Student: How does a small helical binder hold a surface that mixes acidic side chains, threonine hydroxyls and aromatic rings? The target is release factor glutamine methyltransferase from Pseudomonadota, and the minibinder has 67 residues.

Target: MSNPQSPPSPTLPGRLVASLRPPQGGQGVRVRELLLDAAQQLESMSESARADAEILLAHCLQKSRTWLFTWPEQSVSTAGEAHFQQLLTQRLRGVPVAHLTGQREFWTLNLKVTPDTLIPRPDTELLVETALSLLPPASVGEPPHILDLGTGTGAIALAIASERPDATLTACDFSATALAVARENAQSHGLHHVTLIQSNWFEALPTQRFTMIVTNPPYIETNDPHLAQGDVRFEPLSALTAGNDGLDDIRHIVQHAPAWLIQGGWLLLEHGYNQGVAVTALLRDAGFTEVRCLPDLAGNDRVSLGQWLNGE

Starting binder: MLLLELYYLLPSKLYQKFKKAIKKDPVDDEEFLEELFELMKKYRKKGIDIDNISEKEFEEIYKKVKK

The two are predicted to dock like this:
């Protein structure tokens, strides 16, 4: 049975009407009303107030966000509403949404997160996108071998693995608790071709050369006042800071990566909006070629990369 | 801008399909978003699993709405 094509019915989202009307036909509060009220409360403290409300309510109802959009008039049980209000109260006190739900969507995945790991950032998807764009097609040559330094939840490695089942992935982190989270994420997504190793950067890795090294290392200055503000307060400092200028870990990685890359291999690093000049200079000084800095969705410098052509 | 707004509005699997389609055939119109959301809502009400459709099928829907 074929459906009719797109008969458009442009109506306002329910946000403007639901707060002005009592529930109809049902005895409980409706999805639209809960979302509107929660978004209004969150406006003073969140730049993503509507999305926060949707993620929390979807979590409480064990539904997708698209389900909420599809059924805005659906009544919510008393228990579901009570659970939602509990999480909303904690969100209003500043607790990150991902800590309240225990998960964060990244790329095409839904990753477990805990306070022991960095919450995956939207800006980090540029690193995945760039990595995928540089890999040869799966039908060409030997399968790539990719190293993810400081893997945290596994976000970067697992996103790449999900797109390239032909690739070999090695992901490492200093933190055993972060690797436990990454292992759980790999298992729950069926991404078994990712090897997880506890290592301080390169120190415990088996001798080999990689097609590509990707990393989202700590890059915040130790005394940055933003560390005492917002969601970052709830994340481990060791995942955030890298010395007085924020570049200690990036310098270390750039200095050592050449020994771990094949001829023609790539190093890709995420960094802060104000670090592009310094990071590209580090890459050039170390002998990398084709050095570039790429902007994120907001237009800020975010990912720098270089190709290694000078090894044996 | 549009991709950042979509990132926060959509489940991640759908966002990736939108990102690929927009890079290939750009749009910058809020009416496009409204029409696409209403079409997705209509398909879900009919039981179509829009969250898991193929990339090819999504591209066809995208082109249909863009016109």
């Amino acid at each position: 049975m074929s459906n009719p094509q797109s008969p458009p019915s442009p109506t306002l989202p329910g946000r403007l009407v639901a707060s002005l009307r009592p529930p109809q036909g049902g005895q409980g509060v409706r999805v639209r009303e809960l979302l509107l009220d929660a978004a209004q409360q969150l406006e003073s403290m969140s730049e993503s107030a509507r999305a926060d409300a949707e993620i929390l309510l979807a979590h409480c109802l064990q539904k997708s966000r698209t389900w909420l959009f599809t059924w805005p008039e659906q009544s919510v049980s008393t228990a579901g509403e009570a659970h939602f209000q509990q999480l909303l109260t904690q969100r209003l006190r500043g607790v990150p949404v991902a800590h309240l739900t225990g998960q964060r969507e990244f790329w095409t995945l839904n990753l477990k997160v805990t306070p022991d790991t960095l919450i995956p950032r939207p800006d980090t998807e540029l690193l995945v996108e760039t990595a995928l764009s540089l890999l040869p097609p799966a039908s060409v040559g030997e399968p790539p071998h990719i190293l993810d330094l400081g893997t945290g939840t596994g976000a970067i490695a697992l996103a790449i693995a999900s797109e390239r089942p032909d690739a070999t992935l090695t992901a490492c982190d200093f933190s055993a608790t972060a690797l436990a989270v990454a292992r759980e994420n790999a298992q729950s997504h069926g991404l078994h071709h990712v090897t997880l190793i506890q290592s301080n950067w390169f120190e415990a890795l088996p001798t080999q050369r990689f097609t590509m090294i990707v990393t989202n290392p700590p890059y915040i200055e130790t005394n940055d006042p933003h560390l005492a503000q917002g969601d970052v307060r709830f994340e481990p400092l060791s995942a955030l800071t890298a010395g007085n200028d924020g570049l200690d870990d990036i310098r270390h990685i750039v200095q050592h990566a050449p020994a771990w890359l094949i001829q023609g291999g790539w190093l890709l690093l995420e960094h802060g909006y104000n670090q592009g000049v310094a990071v590209t200079a580090l890459l050039r000084d170390a002998g990398f070629t084709e050095v570039r800095c790429l902007p994120d969705l907001a237009g800020n410098d975010r990912v720098s990369l270089g190709q290694w052509l000078n090894g044996e | 801008m549009l991709l950042l707004e979509l990132y926060y509005l959509l489940p991640s699997k759908l966002y990736q399909k939108f990102k690929k389609a927009i890079k290939k055939d750009p749009v910058d119109d809020e009416e496009f978003l409204e029409e696409l959301f209403e079409l997705m809502k209509k398909y879900r009400k009919k039981g179509i699993d829009i969250d898991n459709i193929s990339e090819k099928e999504f591209e066809e829907i995208y082109k249909k709405v863009k016109k």

Tutor: It has to cover nonpolar surface while giving polar groups partners for the water they lose. The structures and binding effects here, however believable, are computed rather than measured. Each trial makes replacements in the template, the best binder so far.

Student: The first trial is Leu3Met + Asp51Tyr. Leu3 rests against target Leu297, and Asp51, in a loop, hydrogen-bonds to target Thr66. Is the predicted effect on affinity positive, negative, or null?

Tutor: Strongly negative, with no reliable placement of the binder. Tyrosine may be too bulky for aspartate's polar contact, though either replacement could be responsible. The starting binder remains the template.

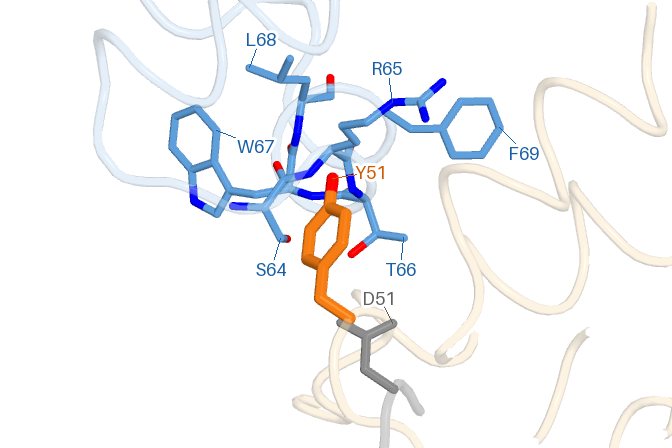
Asp51Tyr is overlaid on the template's pose near target Ser64 and Thr66, with the old side chain gray, the new orange and the target blue. These views use one predicted model apiece and draw its polar contacts as dashes; some don't hold up in repeat predictions, and the text doesn't count them.

Student: In Ile22Gln + Glu34Asp + Lys41Ala, only Lys41, in helix 3, starts with a steady contact, against target Phe69. How would you characterise the predicted outcome?

Tutor: Greatly improved binding, and this becomes the template. Ala41 meets target Thr70, while binder Leu4, Pro11 and Arg44 gain contacts with target Ala298, Arg65 and Trp67, respectively. The helices may settle better, but no single replacement can take the credit.

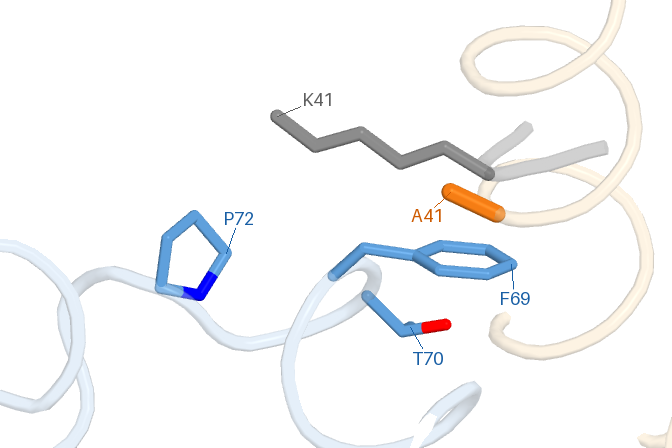
Lys41Ala is shown with target Phe69, Thr70 and Pro72.

Student: Leu3 touches target Leu297, and Ala41 target Thr70. With Leu3Tyr + Ala41Phe, would the modelled complex be more or less stable?

Tutor: Less stable, so the template stays. Tyr3 only grazes Leu297. Phe41 lies against target Phe69 and Thr70, but binder Phe37 loses Phe69, suggesting that the new ring displaces an existing contact.

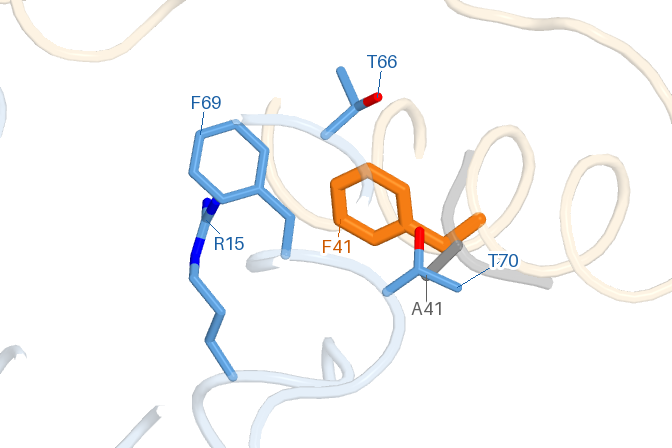
Ala41Phe is shown with target Thr66, Phe69 and Thr70.

Student: Next comes Lys23His + Ala41Phe + Lys45Leu. Lys23 has no lasting partner in this template, Ala41 touches target Thr70, and Lys45 touches target Thr70 and Trp71. What is the expected effect on affinity?

Tutor: Strongly negative, without a dependable pose. Phe41 appears in another setback, so crowding is plausible, though the other replacements could matter too.

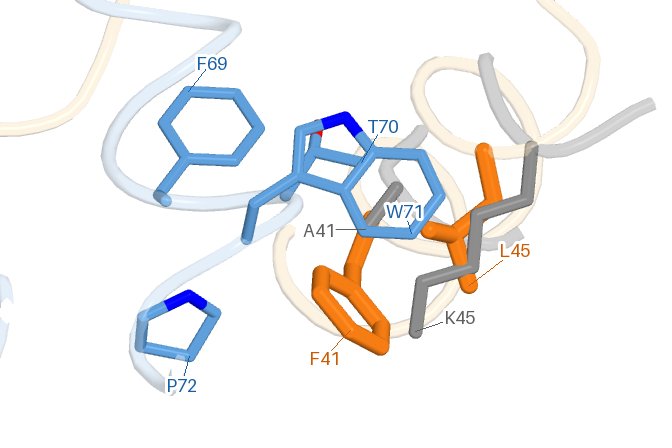
Lys45Leu and Ala41Phe are overlaid on the template's pose near target Phe69, Thr70 and Trp71.

Student: Pro11, in the loop after helix 1, contacts target Arg65, and Phe37 contacts target Phe69. Characterise the computed outcome of Pro11Gly + Phe37Tyr.

Tutor: Impaired binding. The binder shifts, leaving Gly11 just brushing target Glu105 and Tyr37 hardly reaching Phe69. Binder Ser12 gains contact with target Phe106, but helix 3 loses other contacts. Glycine may loosen a turn that proline holds rigid.

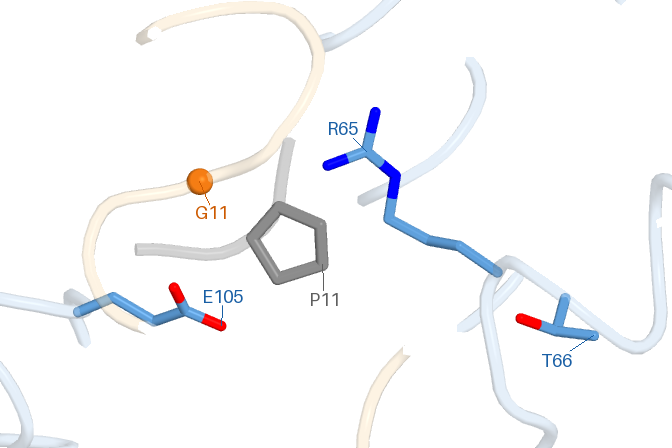
Pro11Gly is shown with target Arg65, Thr66 and Glu105.

Student: Consider Tyr7Asp + Gln16Ala + Lys19Trp. Tyr7 lies against target Pro122 and Glu125. Gln16 touches target Trp107 and Thr108 and hydrogen-bonds to Glu125, while Lys19 forms a salt bridge with target Glu129. Would the complex be more or less stable?

Tutor: Far less stable in the prediction, with no trustworthy pose. Removing partners for those glutamates while bringing another negative charge close probably suits this acidic patch poorly.

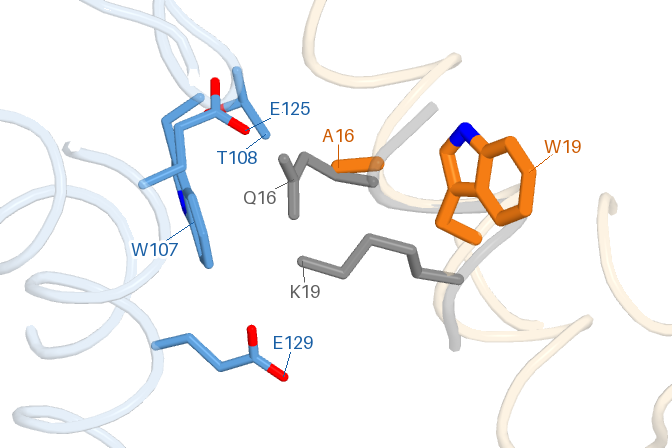
Lys19Trp and Gln16Ala are overlaid on the template's pose near target Trp107, Glu125 and Glu129.

Student: What about Tyr8Pro + Ser12His + Tyr15Lys? Tyr8 touches target Ser48 and makes a backbone hydrogen bond to target Arg65. Ser12 hydrogen-bonds to target Glu105 and the Trp107 backbone, and Tyr15 skims target Glu125 and Leu297. Is the predicted effect positive, negative, or null?

Tutor: Strongly negative, and the placement is uncertain. Proline could distort helix 1, and histidine may not fit where serine approaches the target backbone.

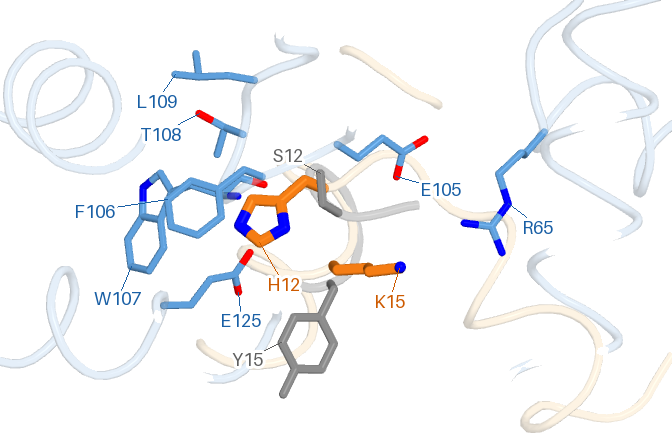
Ser12His and Tyr15Lys are overlaid on the template's pose near target Glu105, Trp107 and Glu125.

Student: Leu3Val + Pro11Met + Leu14Lys changes residues touching target Leu297, Arg65 and, faintly, Thr66, respectively. Characterise the modelled outcome.

Tutor: Severely impaired binding. No convincing pose emerges, so contacts cannot explain it, although losing the loop's proline may contribute again.

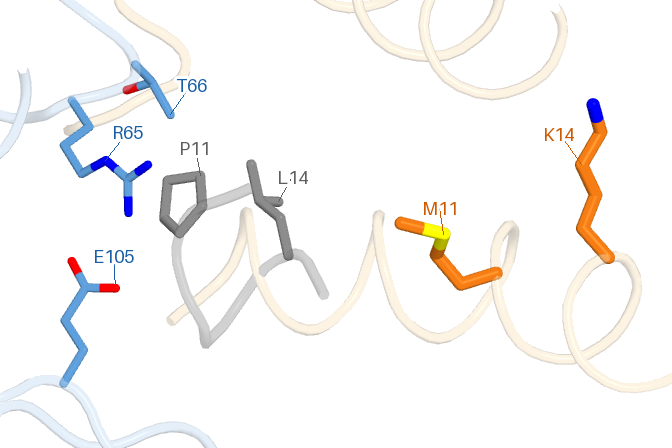
Pro11Met and Leu14Lys are overlaid on the template's pose near target Arg65, Thr66 and Glu105.

Student: Leu3 meets target Leu297, Tyr8 target Ser48 and Arg65, and Lys45 target Thr70 and Trp71. Would Leu3Gln + Tyr8Phe + Lys45Glu raise or lower the complex's predicted stability?

Tutor: Lower it greatly, leaving no reliable arrangement. Polar glutamine may be a poor partner for Leu297, but the lost hydroxyl and reversed charge are also suspects.

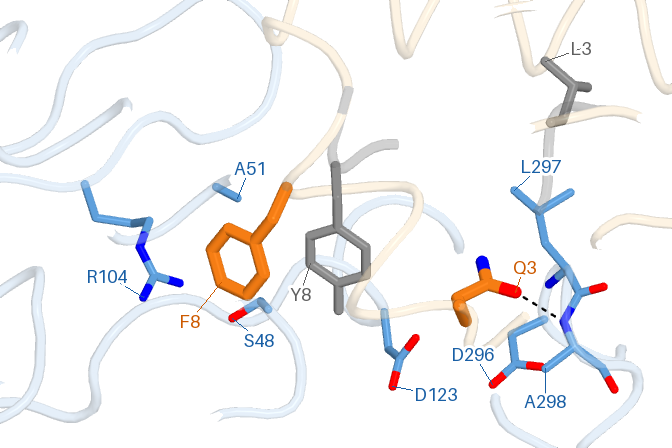
Tyr8Phe and Leu3Gln are shown with target Ser48, Ala51 and Leu297.

Student: Tyr7Arg + Gln16Asn alters the ring against target Pro122 and the amide bonded to target Glu125. What is the computed effect on affinity?

Tutor: Strongly negative, again without a credible pose. Asparagine keeps the amide but may fall short of Glu125, and arginine may not reproduce the ring's packing.

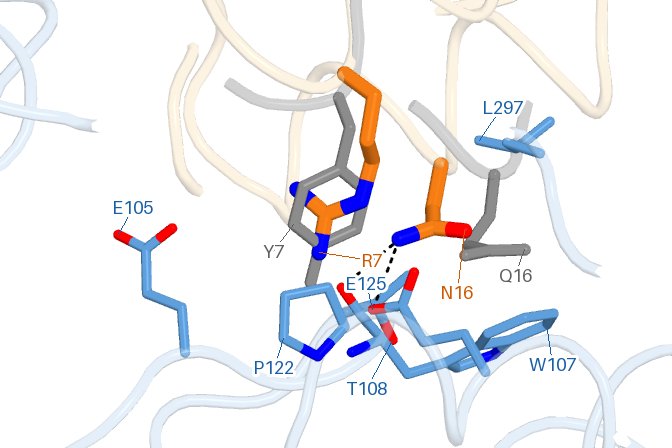
Gln16Asn and Tyr7Arg are shown with target Trp107, Pro122 and Glu125.

Student: The template still comes from the second trial. Its Lys23 lacks a steady contact, and Asp51 hydrogen-bonds to target Ser64 and Thr66. Characterise the predicted outcome of Lys23Gln + Asp51Glu.

Tutor: Impaired binding. Gln23 scarcely reaches target Glu129. Glu51 bonds to the side chain and backbone of Thr66 but loses Ser64, and binder Arg44 loses its hydrogen bond to Thr66. The longer acid may upset this polar network.

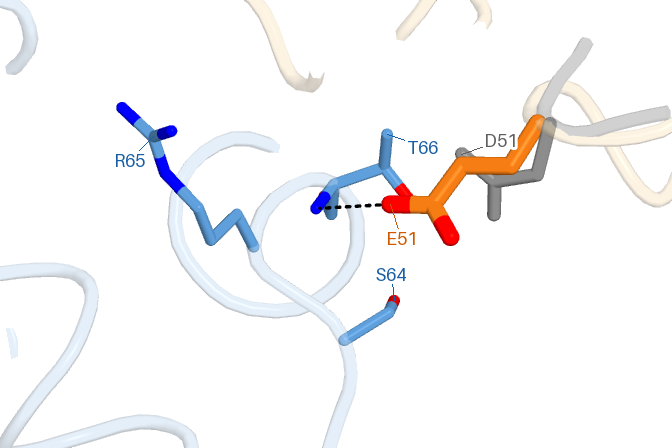
Asp51Glu is shown with target Ser64, Arg65 and Thr66.

Student: Besides bonding to target Thr66, Arg44 touches target Trp67 and Thr70, while Lys45 touches target Thr70 and Trp71. With Arg44Met + Lys45Arg, would the modelled complex be more or less stable?

Tutor: More stable, giving a new template. The binder shifts, with Met44 against Thr66 and Thr70, and Arg45 touching Trp71 and making a backbone hydrogen bond to target Arg21. An uncharged residue may sit more easily beside the threonines, though the replacements are not separated.

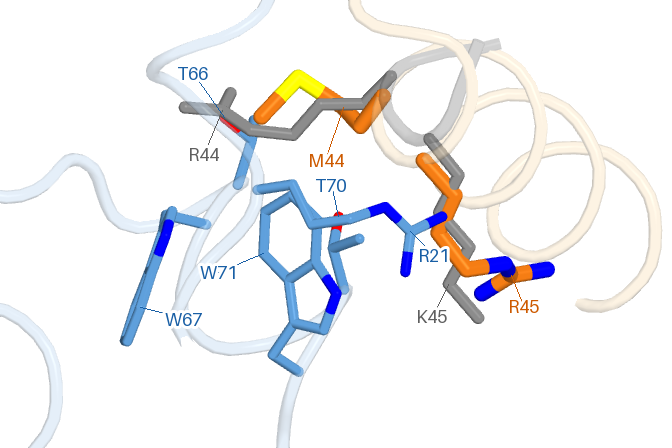
Arg44Met + Lys45Arg is shown near target Arg21, Thr66, Thr70 and Trp71, with the old binder overlaid on the new pose.

Student: Leu9 lightly contacts target Arg65, and Pro11 now rests on target Arg65 and Thr66. Is the expected effect of Leu9Pro + Pro11Val on affinity positive, negative, or null?

Tutor: Strongly negative, with no dependable placement. Adding proline to helix 1 while removing it from the loop probably disturbs the turn into helix 2.

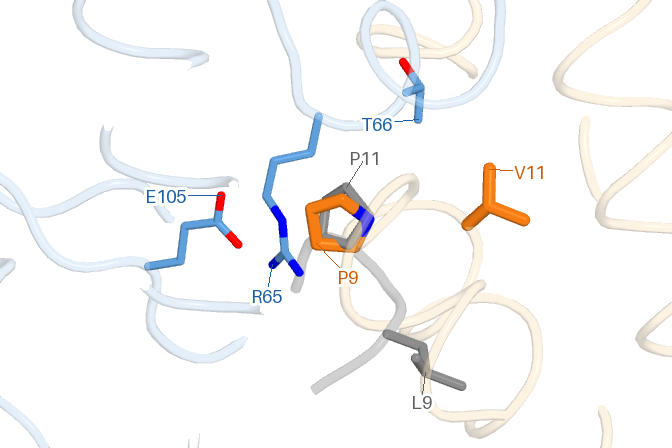
Pro11Val and Leu9Pro are overlaid on the template's pose near target Arg65, Thr66 and Glu105.

Student: Leu33 has no steady target contact, and Met44 touches target Thr66 and Thr70. Characterise the computed outcome of Leu33Val + Met44Gln.

Tutor: Improved binding, and both replacements enter the template. Gln44 hydrogen-bonds to both threonines and the Thr66 backbone, and also lies against target Trp71. Val33 has no steady contact either, so the neutral amide's match to the hydroxyls is the likelier explanation, though unproven.

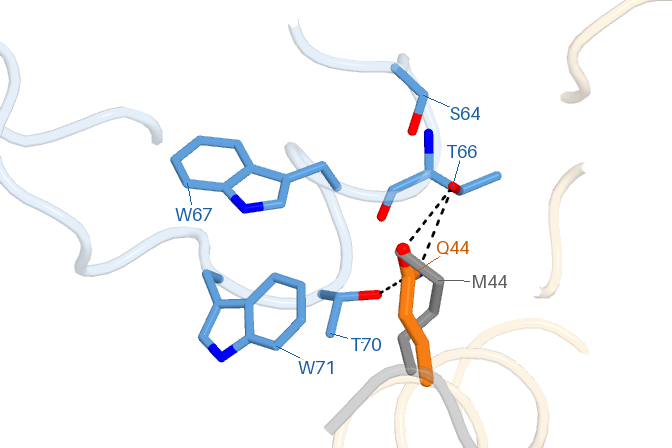
Met44Gln is shown with target Thr66, Thr70 and Trp71.

Student: Ala41 now contacts target Phe69 and Thr70, and Arg45 target Thr70 and Trp71. If Ala41Lys + Arg45Lys restores the lysines, is the predicted complex more or less stable?

Tutor: About equally stable, so the template stays. The lysines keep the same partners, perhaps through their hydrocarbon stems. That cautions against crediting the earlier gains to Ala41 or Arg45 alone.

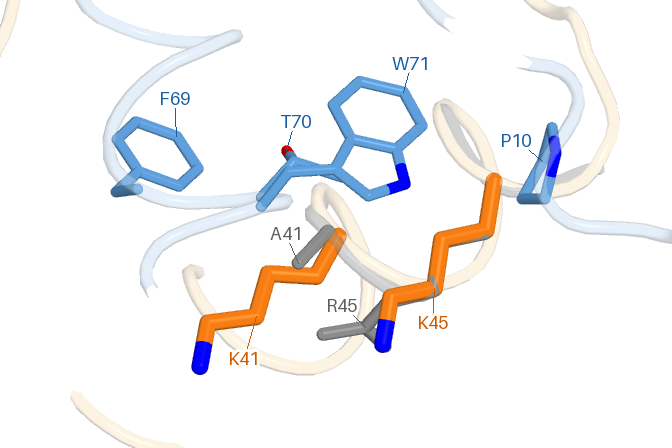
Arg45Lys and Ala41Lys are shown with target Phe69, Thr70 and Trp71.

Student: Ser12 hydrogen-bonds to target Glu105 and Trp107, and Gln44 to target Thr66 and Thr70. What is the predicted effect of Ser12Pro + Gln44Leu on affinity?

Tutor: Strongly negative, with no reliable pose. Proline lacks serine's hydroxyl and backbone NH, and leucine lacks glutamine's amide, so lost hydrogen bonds at either site could explain it.

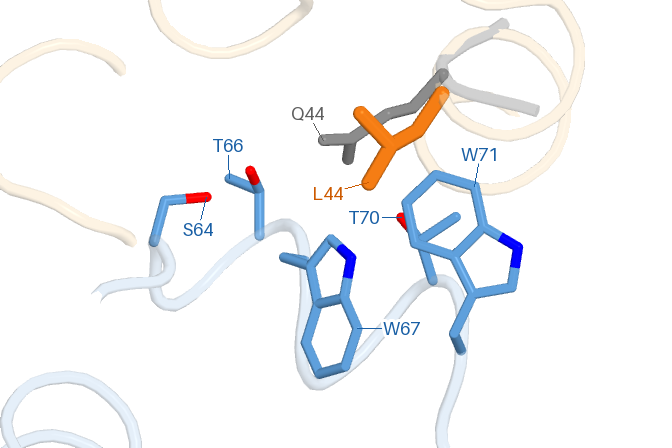
Gln44Leu is overlaid on the template's pose near target Thr66, Thr70 and Trp71.

Student: Which design is best overall?

Tutor: The one carrying Ile22Gln + Leu33Val + Glu34Asp + Lys41Ala + Arg44Gln + Lys45Arg. It is predicted to bind far better than the starting binder, with a confidently modelled interface.

Final binder: MLLLELYYLLPSKLYQKFKKAQKKDPVDDEEFVDELFELMAKYQRKGIDIDNISEKEFEEIYKKVKK

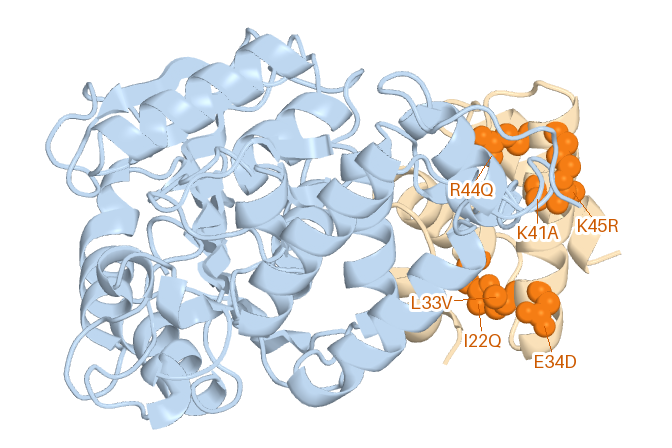
The whole final complex shows the target in pale blue and the binder in pale orange, with side chains that differ from the start as orange spheres.

Student: What does this target want from a binder?

Tutor: Replacements come in groups here, so individual preferences are inferences. In helix 1, the predictions favor nonpolar Leu3 against target Leu297, and aromatic Tyr7 and Tyr8 against target Pro122 and Ser48, followed by rigid Pro11 in the loop. In helix 2, they favor small, polar Ser12 beside target Glu105 and Trp107, Gln16 reaching target Glu125, and positive Lys19 facing target Glu129.

Further along, they favor Phe37 against target Phe69, a neutral amide at binder position 44 for target Thr66 and Thr70, and short, acidic Asp51 for target Ser64 and Thr66. Binder positions 41 and 45 tolerate alanine with arginine, or lysine at both. The predictions discourage a bulky ring at 41, new prolines in the helices, losing the loop's proline, and stripping the target's glutamates of their partners.